# Designing an antibody Fv against a CHCH domain-containing protein

A phenylalanine on a loop between helices is the landmark of this site on a CHCH domain-containing protein from Heterotrichida. The flanking helices present a mixture of aromatic, aliphatic and charged side chains. All structures and binding effects described here were predicted by computation, and none was measured.

Target sequence: MSWNFFDSWKSKRSSEKPIKCNEKEMADQESKCKKIYSVWQECVDNCGFNDPVCREKHLDKYYKCVTIQNRMKTYLLDQDLHK

Starting Fv: VH: EVQLQESGPSLVKPSQTLSLTCSVTGDSVTSNHWSWIRKFPGNKLEYMGYINRSGSTQYHPSLKSRISITRDTSKNQYYLQLNSVTTEDTATYYCASLFNGVWGAGTTVTVSS VL: DIVLTQSPATLSVTPGDSVSLSCRASQSVRGFLHWYQQKSHESPRLLIKYASISVSGIPSRFSGSGSGTDFTLSINSVETEDFGMYFCQQIYLMPLTFGGGTKLEIK

In silico complex, binder last:
Amino acid sequence: MSWNFFDSWKSKRSSEKPIKCNEKEMADQESKCKKIYSVWQECVDNCGFNDPVCREKHLDKYYKCVTIQNRMKTYLLDQDLHK
Amino acid sequence: EVQLQESGPSLVKPSQTLSLTCSVTGDSVTSNHWSWIRKFPGNKLEYMGYINRSGSTQYHPSLKSRISITRDTSKNQYYLQLNSVTTEDTATYYCASLFNGVWGAGTTVTVSS
Amino acid sequence: DIVLTQSPATLSVTPGDSVSLSCRASQSVRGFLHWYQQKSHESPRLLIKYASISVSGIPSRFSGSGSGTDFTLSINSVETEDFGMYFCQQIYLMPLTFGGGTKLEIK
């Protein structure tokens, strides 16, 4: 399937490219990120902030989640701007 | 909405203990990681330490021998104690949730005889 | 400790100019870097979280980029209200650390 919208972003880092979505998909992503954040907090509570598993697994997962959330937000804001 | 407010003395004598209170509203003190930060004259910011959701603490190594962060869940407050202060501890002190980027208004503490 | 080096220390500009502020980490912080603005007698205000994520209520002229060790805060068309101090902060490894700041001032 062609990603014509994303073809215009081909030279950008994946964290910068907008992700096509609707408001429900954005809300679902936000909920997912909140859950991942809670798992990270529990890991840090039990093992310490600098624990390698808490950082490399859980904090990294949270960062990837919020990066996707931000790319979705960018898409929705761009859609509002060009209505 | 989370709001943080510092309170405590504005003047402390050298060799004494600096004690500050952070009042938390809009969140439970047991639901987040809470930090103390200070800003020195000349705009240098220093992270001092934090208290996590279970009440465990982590401190900046340079302060570890004289810092204590505690909390009172019934008052929804957390506290800073800094022992054996010198004039080099003169700063504006902030409580904050650094992961969320929410800061209190700050309180200026001068250490002077 | 992870040292964050901000440059330049002072940046003098005319309103309407576009500027870039640099923050360099002594080791990788991945994307775990925040940008703050602090005006005189105010608490720091979060501008950009996690290197590039916009914060609700912050003007769109502020943007962040970078990962690993090299990070940039960009202000497109500086306004008079933008003058003040800018700090980067890493939230990757304890102890958490801040950059020394960049003062943005009117030319």
């Amino acid at each position: 399937m062609s990603w014509n919208f994303f073809d215009s972003w081909k030279s950008k880092r994946s964290s910068e490219k907008p992700i096509k979505c609707n408001e429900k998909e954005m809300a679902d992503q936000e909920s997912k990120c909140k859950k991942i954040y809670s798992v990270w907090q529990e890991c840090v509570d039990n093992c310490g902030f600098n624990d390698p598993v808490c950082r490399e697994k859980h904090l990294d997962k949270y960062y990837k989640c919020v990066t996707i959330q931000n790319r979705m937000k960018t898409y929705l804001l761009d859609q509002d701007l060009h209505k | 909405e989370v709001q943080l407010q510092e309170s405590g003395p504005s003047l402390v004598k050298p060799s004494q203990t600096l004690s500050l209170t952070c009042s938390v509203t809009g969140d439970s003190v047991t639901s987040n990681h809470w930090s103390w930060i200070r800003k020195f004259p000349g705009n240098k910011l220093e992270y001092m330490g934090y208290i996590n959701r279970s009440g465990s603490t982590q401190y900046h190594p340079s302060l570890k021998s004289r810092i204590s962060i505690t909390r009172d869940t019934s008052k929804n407050q957390y506290y800073l104690q800094l022992n054996s202060v010198t004039t080099e501890d003169t700063a504006t002190y902030y409580c904050a949730s650094l992961f969320n980027g929410v800061w209190g208004a700050g309180t200026t503490v001068t250490v002077s005889s | 400790d992870i040292v964050l080096t901000q440059s330049p220390a002072t940046l003098s500009v005319t309103p309407g100019d576009s500027v870039s502020l640099s923050c360099r980490a002594s080791q990788s912080v991945r994307g775990f870097l925040h940008w703050y603005q602090q005006k005189s007698h105010e608490s720091p205000r979060l501008l950009i979280k996690y290197a590039s994520i916009s914060v609700s209520g912050i003007p769109s002229r502020f943007s962040g980029s970078g990962s690993g060790t090299d990070f940039t805060l960009s202000i497109n068309s500086v306004e008079t209200e933008d003058f003040g101090m800018y700090f980067c902060q890493q939230i990757y490894l304890m102890p958490l650390t801040f950059g020394g700041g960049t003062k943005l001032e009117i030319k």

Numbering is sequential along each chain and follows no antibody scheme. Binder residues are labelled VH or VL, and all others belong to the target. Each variant was compared with the parent sequence, the best design up to that point.

## VH Asn32→Arg

VH Asn32, in CDR-H1, only grazed target Tyr37 and Gln41. Arginine left predicted binding essentially unchanged and was not kept. The longer side chain merely brushed Gln41, apparently finding no partner for its charge.

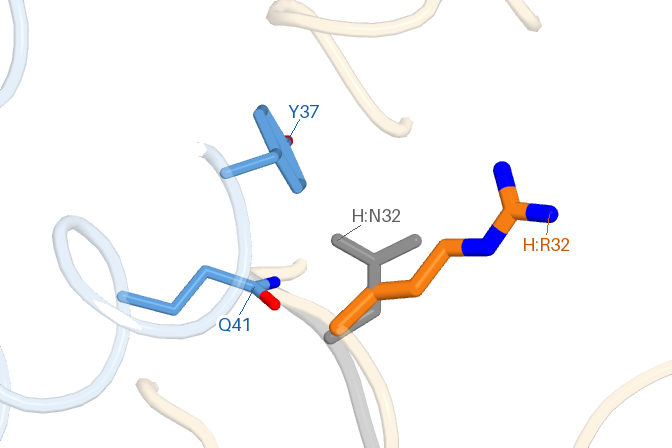
VH Asn32→Arg, with the old side chain in gray, the new one in orange, and target Tyr37 and Gln41 in blue. Only one of the repeated predictions is pictured each time, with dashes for its possible hydrogen bonds; some don't hold up in repeat predictions, and the text doesn't count them.

## VH Asn52→His, VL Leu93→Ser and VL Met94→Thr

VH Asn52 in CDR-H2 rested against Asp45. In CDR-L3, VL Leu93 touched Asn50, while VL Met94 lay against Phe49 and hydrogen-bonded to Asn50 through its backbone. The variant underperformed in silico.

Both new hydroxyl side chains hydrogen-bonded to Asn50, but the histidine scarcely reached Asp45, and neighbouring VH Arg53 lost its salt bridge there. That loss may have outweighed the added bonds.

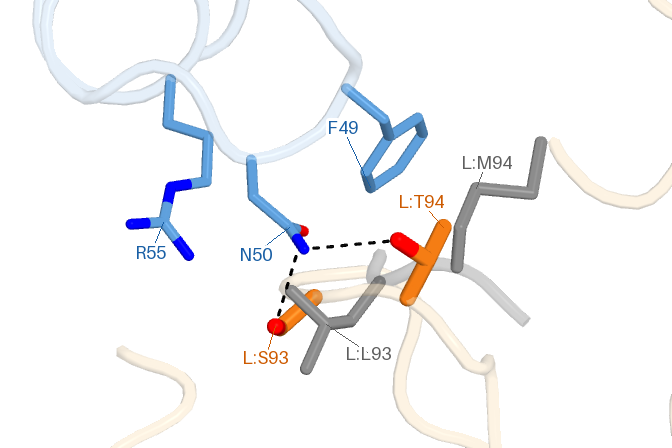
VL Met94→Thr and VL Leu93→Ser beside target Phe49, Asn50 and Arg55.

## VL Leu96→Ile

VL Leu96 in CDR-L3 sat against Phe49. The predicted effect of isoleucine was neutral, so leucine stayed. The isomer made no lasting target contact, although small packing gains elsewhere may have compensated.

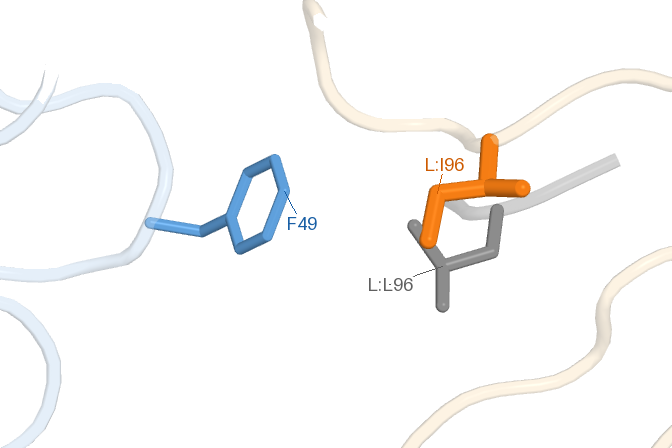
VL Leu96→Ile near target Phe49.

## VL Val55→Met

VL Val55 in CDR-L2 had no persistent contact with the target. Methionine was predicted to boost binding and entered the parent sequence.

It made no steady contact either, but VL Arg30 gained a salt bridge to Glu56, VL Tyr92 hydrogen-bonded to the same glutamate, and VL Tyr50 reached Val66. The benefit was presumably indirect. Two of these gains had also appeared in unimproved variants, so they explain it poorly.

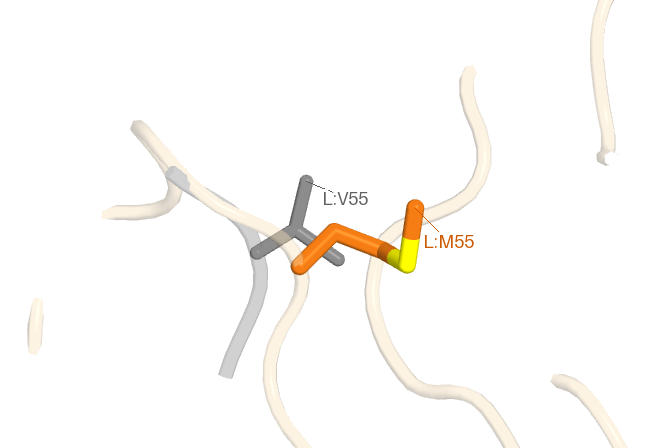
VL Val55→Met, with no target residue near enough to be drawn.

## VL Phe32→Leu, Tyr50→Arg and Ser54→Tyr

VL Phe32 in CDR-L1 covered Leu59 and Tyr63. In CDR-L2, VL Tyr50 lay across Tyr62, Tyr63 and Val66, and VL Ser54 grazed Lys73. Together, the mutations were predicted to diminish binding sharply.

The Fv shifted on the target. Leucine retained only Leu59, arginine hydrogen-bonded to Tyr37 and Tyr62, and the new tyrosine found no stable partner. Stripping two aromatic rings from Tyr63 was a likely cause.

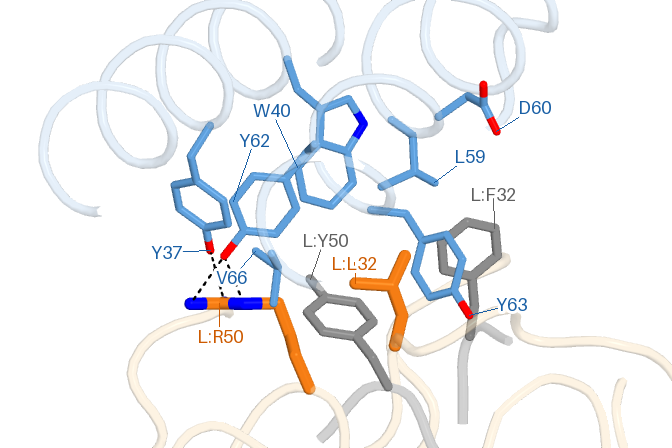
VL Tyr50→Arg and VL Phe32→Leu among target residues including Tyr37, Leu59, Tyr62 and Tyr63.

## VH Asn32→Asp

In the parent sequence, VH Asn32 now lacked any steady target contact. Aspartate had a negative predicted effect, despite forming hydrogen bonds to Tyr37 and Gln41. The contacts do not explain this. One possibility is that removing water from a carboxylate near an acidic helix cost more than the bonds returned.

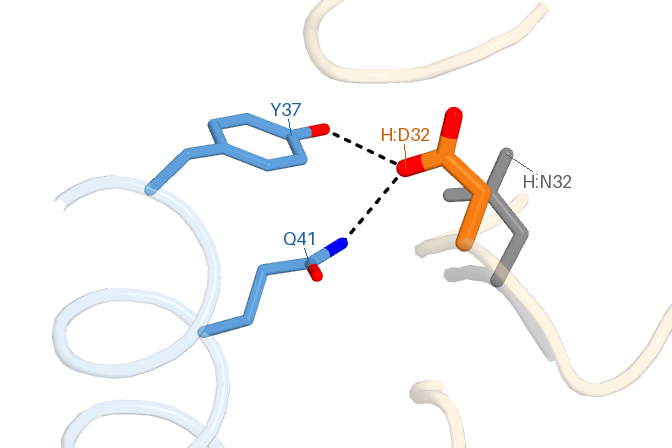
VH Asn32→Asp with target Tyr37 and Gln41.

## VH Tyr50→Trp, VL Ser54→Tyr and VL Ile91→Thr

All three original residues made glancing contacts: VH Tyr50 with Val44 and Phe49, VL Ser54 with Lys73, and VL Ile91 with Phe49 and Leu59. The variant roughly matched the parent sequence in silico and was set aside.

Tryptophan settled against Val44 and Phe49, tyrosine reached Arg13, and threonine remained marginal. Lost polar interactions with Asp45 and Glu56 may have cancelled the extra packing.

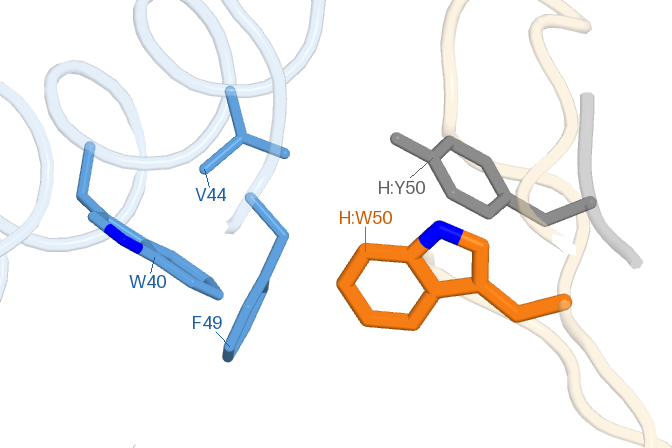
VH Tyr50→Trp beside target Trp40, Val44 and Phe49.

## VH His33→Trp, VH Arg53→Lys and VL Ile53→Phe

VH His33 in CDR-H1 hydrogen-bonded to Gln41 and Asp45, while VH Arg53 in CDR-H2 touched both and formed a salt bridge with Asp45. VL Ile53 in CDR-L2 contacted Val66 and Asn70. Predicted binding hardly moved, and the parent sequence stood.

Tryptophan spread across Trp40, Gln41, Val44 and Phe49, and phenylalanine added Tyr63 and Thr67. Lysine kept the charge but lost the salt bridge, perhaps offsetting the broader hydrophobic coverage.

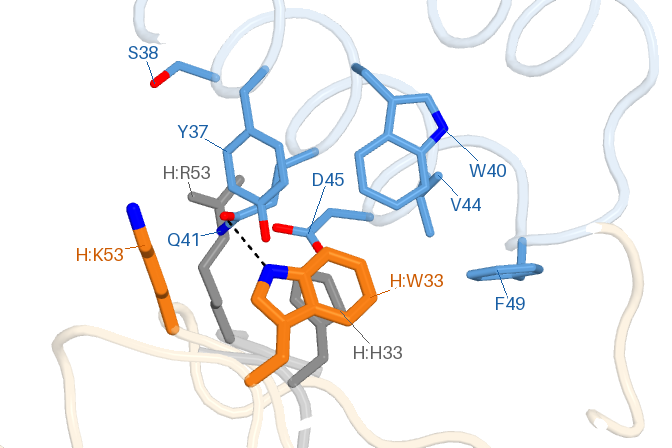
VH His33→Trp and VH Arg53→Lys with target residues including Trp40, Gln41, Val44 and Asp45.

## VH Gln58→Glu, VL Gly31→Ser and VL Ile91→Phe

VH Gln58 in CDR-H2 skimmed Gly48 and Phe49. Contact was equally faint between VL Gly31 and Tyr63, and between VL Ile91 and both Phe49 and Leu59. This variant outperformed the parent sequence in silico, and all three mutations were carried forward.

Glutamate fitted against Gly48 and Phe49, hydrogen-bonding to the latter's backbone, while serine packed against Tyr63 and hydrogen-bonded to it. Phenylalanine made only light contact. The two new polar anchors plausibly helped, though no mutation was tested alone.

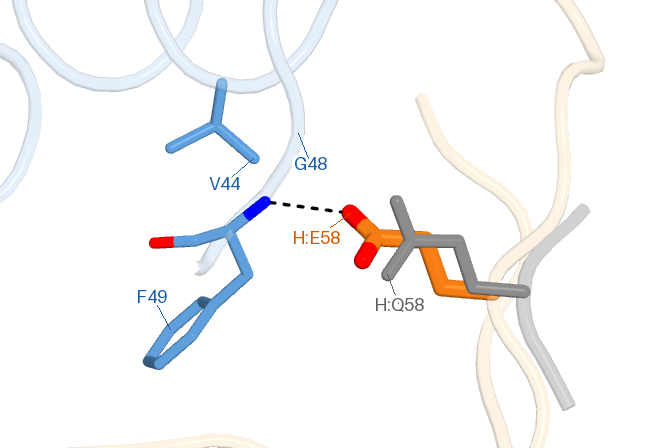
VH Gln58→Glu next to target Val44, Gly48 and Phe49.

## VH His33→Trp, VH Arg53→Asn and VL Tyr50→Leu

VH His33 now touched Trp40, Gln41 and Val44 and hydrogen-bonded to Asp45, the salt-bridge partner of VH Arg53. VL Tyr50 spanned Tyr62, Tyr63 and Val66. The predicted effect was negative.

Tryptophan added Phe49, but asparagine could not form the salt bridge and leucine gave up Tyr62. New hydrogen bonds to Asp45 from VH Asn52 and VH Ser54 apparently fell short of compensating.

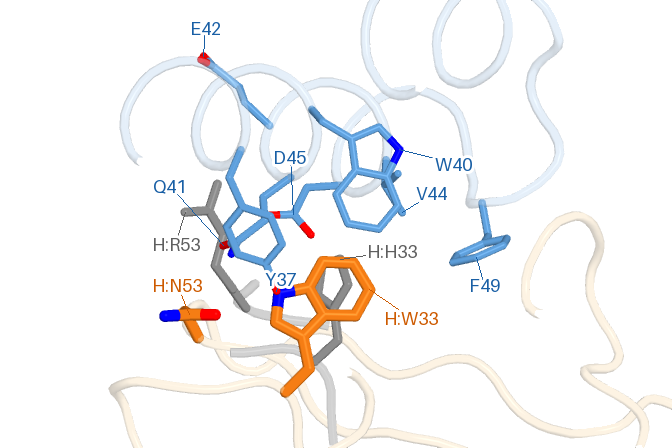
VH His33→Trp and VH Arg53→Asn facing target residues including Trp40, Gln41, Asp45 and Phe49.

## VH Arg53→Asn, VL Tyr50→Ile and VL Met94→Trp

VH Arg53 paired with Asp45, VL Tyr50 covered Tyr62, Tyr63 and Val66, and VL Met94 engaged Phe49 and Asn50. The variant underperformed by a wide margin in silico.

Tryptophan preserved the methionine's contacts, but the salt bridge vanished, isoleucine missed Val66, and VH His33 came away from Trp40 and Val44. Losses on both helices probably added up.

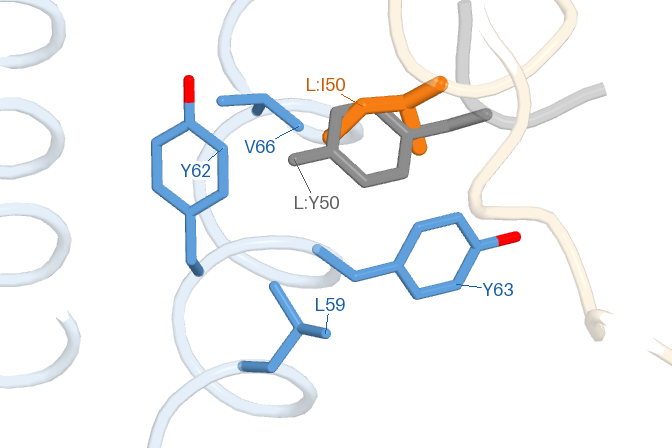
VL Tyr50→Ile with target Leu59, Tyr62, Tyr63 and Val66.

## VH Ser54→Arg, VH Glu58→Asp and VL Ser31→Gly

VH Ser54 in CDR-H2 had no regular partner, whereas VH Glu58 hydrogen-bonded to the Phe49 backbone and VL Ser31 to Tyr63. The combination was predicted to diminish binding.

Arginine gained a salt bridge to Glu42 and a hydrogen bond to Asn46. However, aspartate, one methylene shorter than glutamate, lost hold of the loop, and glycine only grazed Tyr63. The surrendered anchors seem to have mattered more than the new ones.

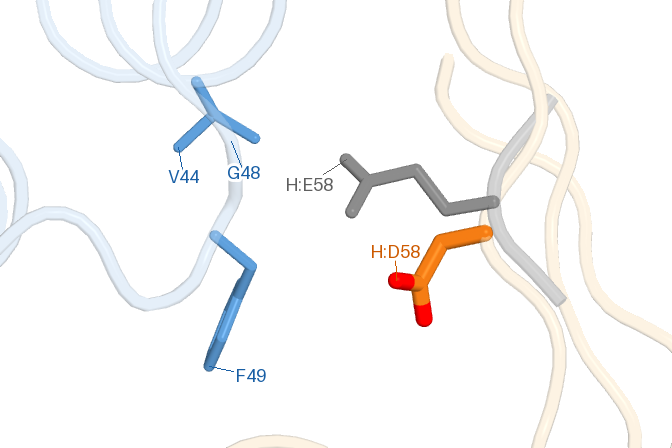
VH Glu58→Asp near target Val44, Gly48 and Phe49.

## VL Arg30→Lys

VL Arg30 in CDR-L1 formed salt bridges with Glu56 and Asp60. Lysine made no appreciable difference to predicted binding and was not adopted. Both bridges survived, suggesting that either long, positive side chain suits this acidic pair.

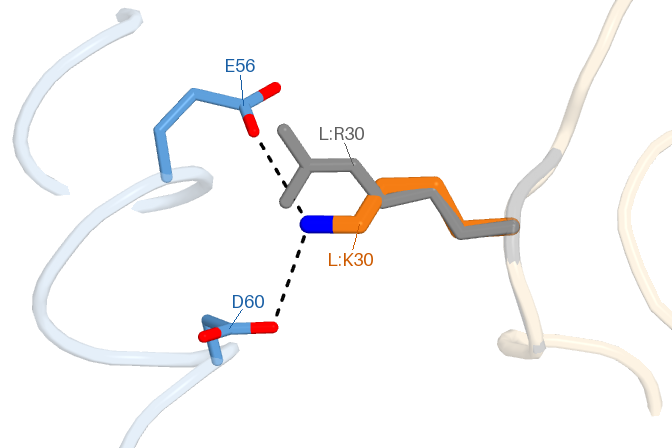
VL Arg30→Lys with target Glu56 and Asp60.

## VL Leu93→Ile

VL Leu93 leaned on Asn50. With isoleucine, the design performed about equally in silico, and leucine was retained. The new side chain only brushed Phe49, Asn50 and Arg55, so close packing here probably contributed little.

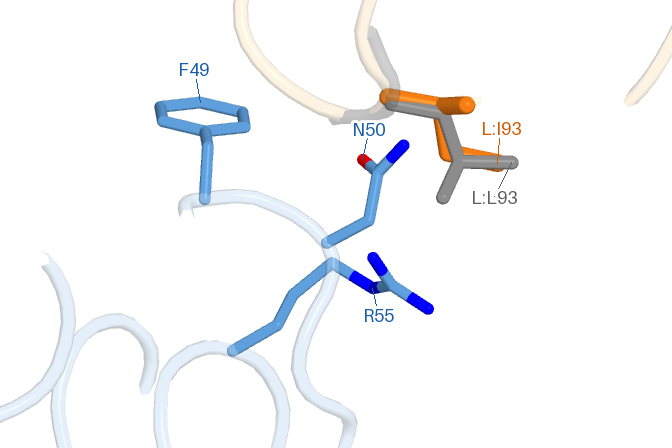
VL Leu93→Ile beside target Phe49, Asn50 and Arg55.

## VL Ser54→Val

VL Ser54 lay just within reach of Lys73. The predicted effect of valine was negligible, leaving the parent sequence unchanged. Valine hydrogen-bonded to Lys73 through its backbone, which needs no particular side chain and may explain the tolerance.

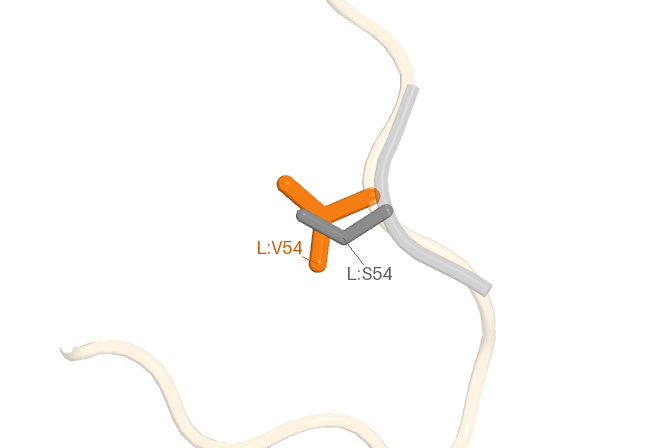
VL Ser54→Val, with no target residue close enough to appear.

## VH Tyr50→Arg, VL Phe32→Gly and VL Leu93→Tyr

VH Tyr50 lightly touched Val44 and Phe49, VL Phe32 covered Leu59 and Tyr63, and VL Leu93 met Asn50. In silico, the variant underperformed.

Arginine remained peripheral, tyrosine lay against Arg55, and glycine kept only a trace of contact with Tyr63. Removing the phenyl ring was a plausible cost, as was the retreat of VH His33 from Trp40, Val44 and Asp45.

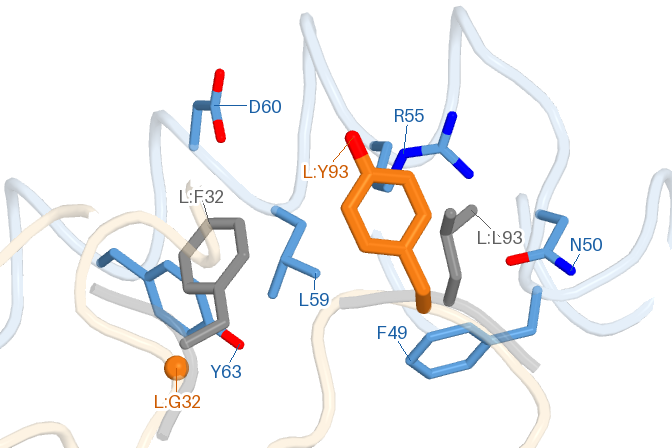
VL Leu93→Tyr and VL Phe32→Gly amid target residues including Asn50, Arg55, Leu59 and Tyr63.

## VH Phe99→Asp

VH Phe99 in CDR-H3 nestled against Trp40 and Phe49. Aspartate was predicted to boost binding and joined the parent sequence.

It merely grazed Tyr37. Elsewhere, VH Arg53 gained a backbone hydrogen bond to Asp45 and VL Phe32 reached Arg55, while some packing on Trp40 and Val66 disappeared. The contacts offer no clear explanation, although removing a bulky ring may have let neighbouring loops settle.

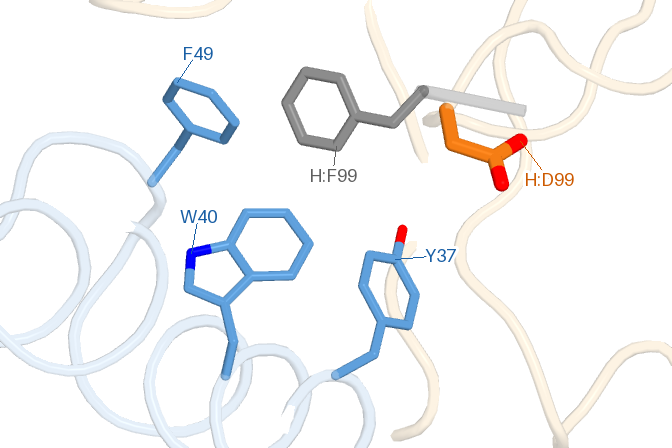
VH Phe99→Asp with target Tyr37, Trp40 and Phe49.

## VH Asp99→Val, VL Phe32→Leu and VL Tyr92→Phe

VH Asp99 skimmed Tyr37, VL Phe32 contacted Arg55, Leu59 and Tyr63, and VL Tyr92 in CDR-L3 rested on Arg55. The predicted effect was strongly negative.

Valine packed against Tyr37 and Trp40, and the new phenylalanine kept Arg55. Leucine again lost Tyr63, and VH Arg53 lost its backbone bond to Asp45. Uncovering Tyr63 and removing the aspartate probably both contributed.

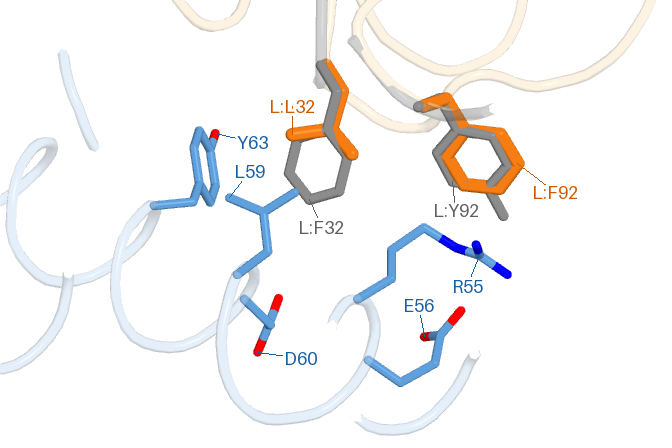
VL Phe32→Leu and VL Tyr92→Phe near target residues including Arg55, Leu59 and Tyr63.

## The final design

The best design carried VH Gln58→Glu and Phe99→Asp together with VL Gly31→Ser, Val55→Met and Ile91→Phe. It far outperformed the starting Fv in silico, and its interface was modelled with confidence.

Final Fv: VH: EVQLQESGPSLVKPSQTLSLTCSVTGDSVTSNHWSWIRKFPGNKLEYMGYINRSGSTEYHPSLKSRISITRDTSKNQYYLQLNSVTTEDTATYYCASLDNGVWGAGTTVTVSS VL: DIVLTQSPATLSVTPGDSVSLSCRASQSVRSFLHWYQQKSHESPRLLIKYASISMSGIPSRFSGSGSGTDFTLSINSVETEDFGMYFCQQFYLMPLTFGGGTKLEIK

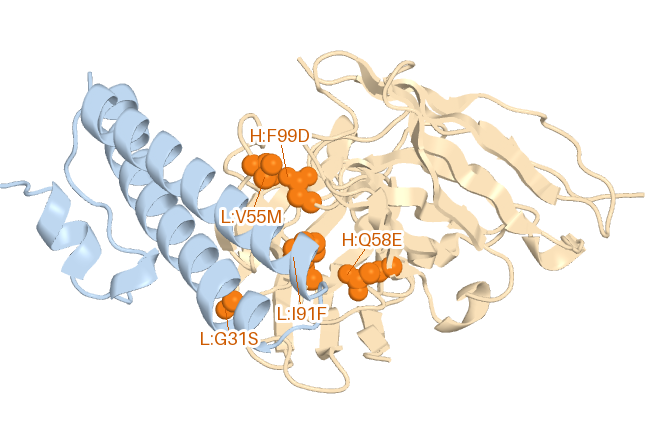
The final complex, with the target in pale blue, the binder in pale orange, and side chains that differ from the start as orange spheres.

## What this target wants from a binder

Around target Leu59, Tyr62 and Tyr63, the predictions favor the aromatic rings of VL Phe32 and VL Tyr50, supported by the small hydroxyl side chain of VL Ser31. Every variant replacing either ring underperformed, though each also carried other mutations. Nearby Glu56 and Asp60 accept either arginine or lysine at VL position 30.

At the Phe49 loop, the favored arrangement combines hydrophobic packing from VL Phe91, VL Met94 and VL Leu96 with VH Glu58, which is long enough to reach the target backbone. At Gln41 and Asp45, it pairs VH His33 with the salt-bridging VH Arg53. The predictions also favor VL Met55 and VH Asp99, each beneficial alone despite little or no direct contact.

The models argue against aspartate at VH position 32 and, less directly, against shortening VH Glu58 or neutralizing VH Arg53. Extra hydrogen bonds or larger rings did not reliably improve predicted binding, particularly when existing anchors were lost in the same variant.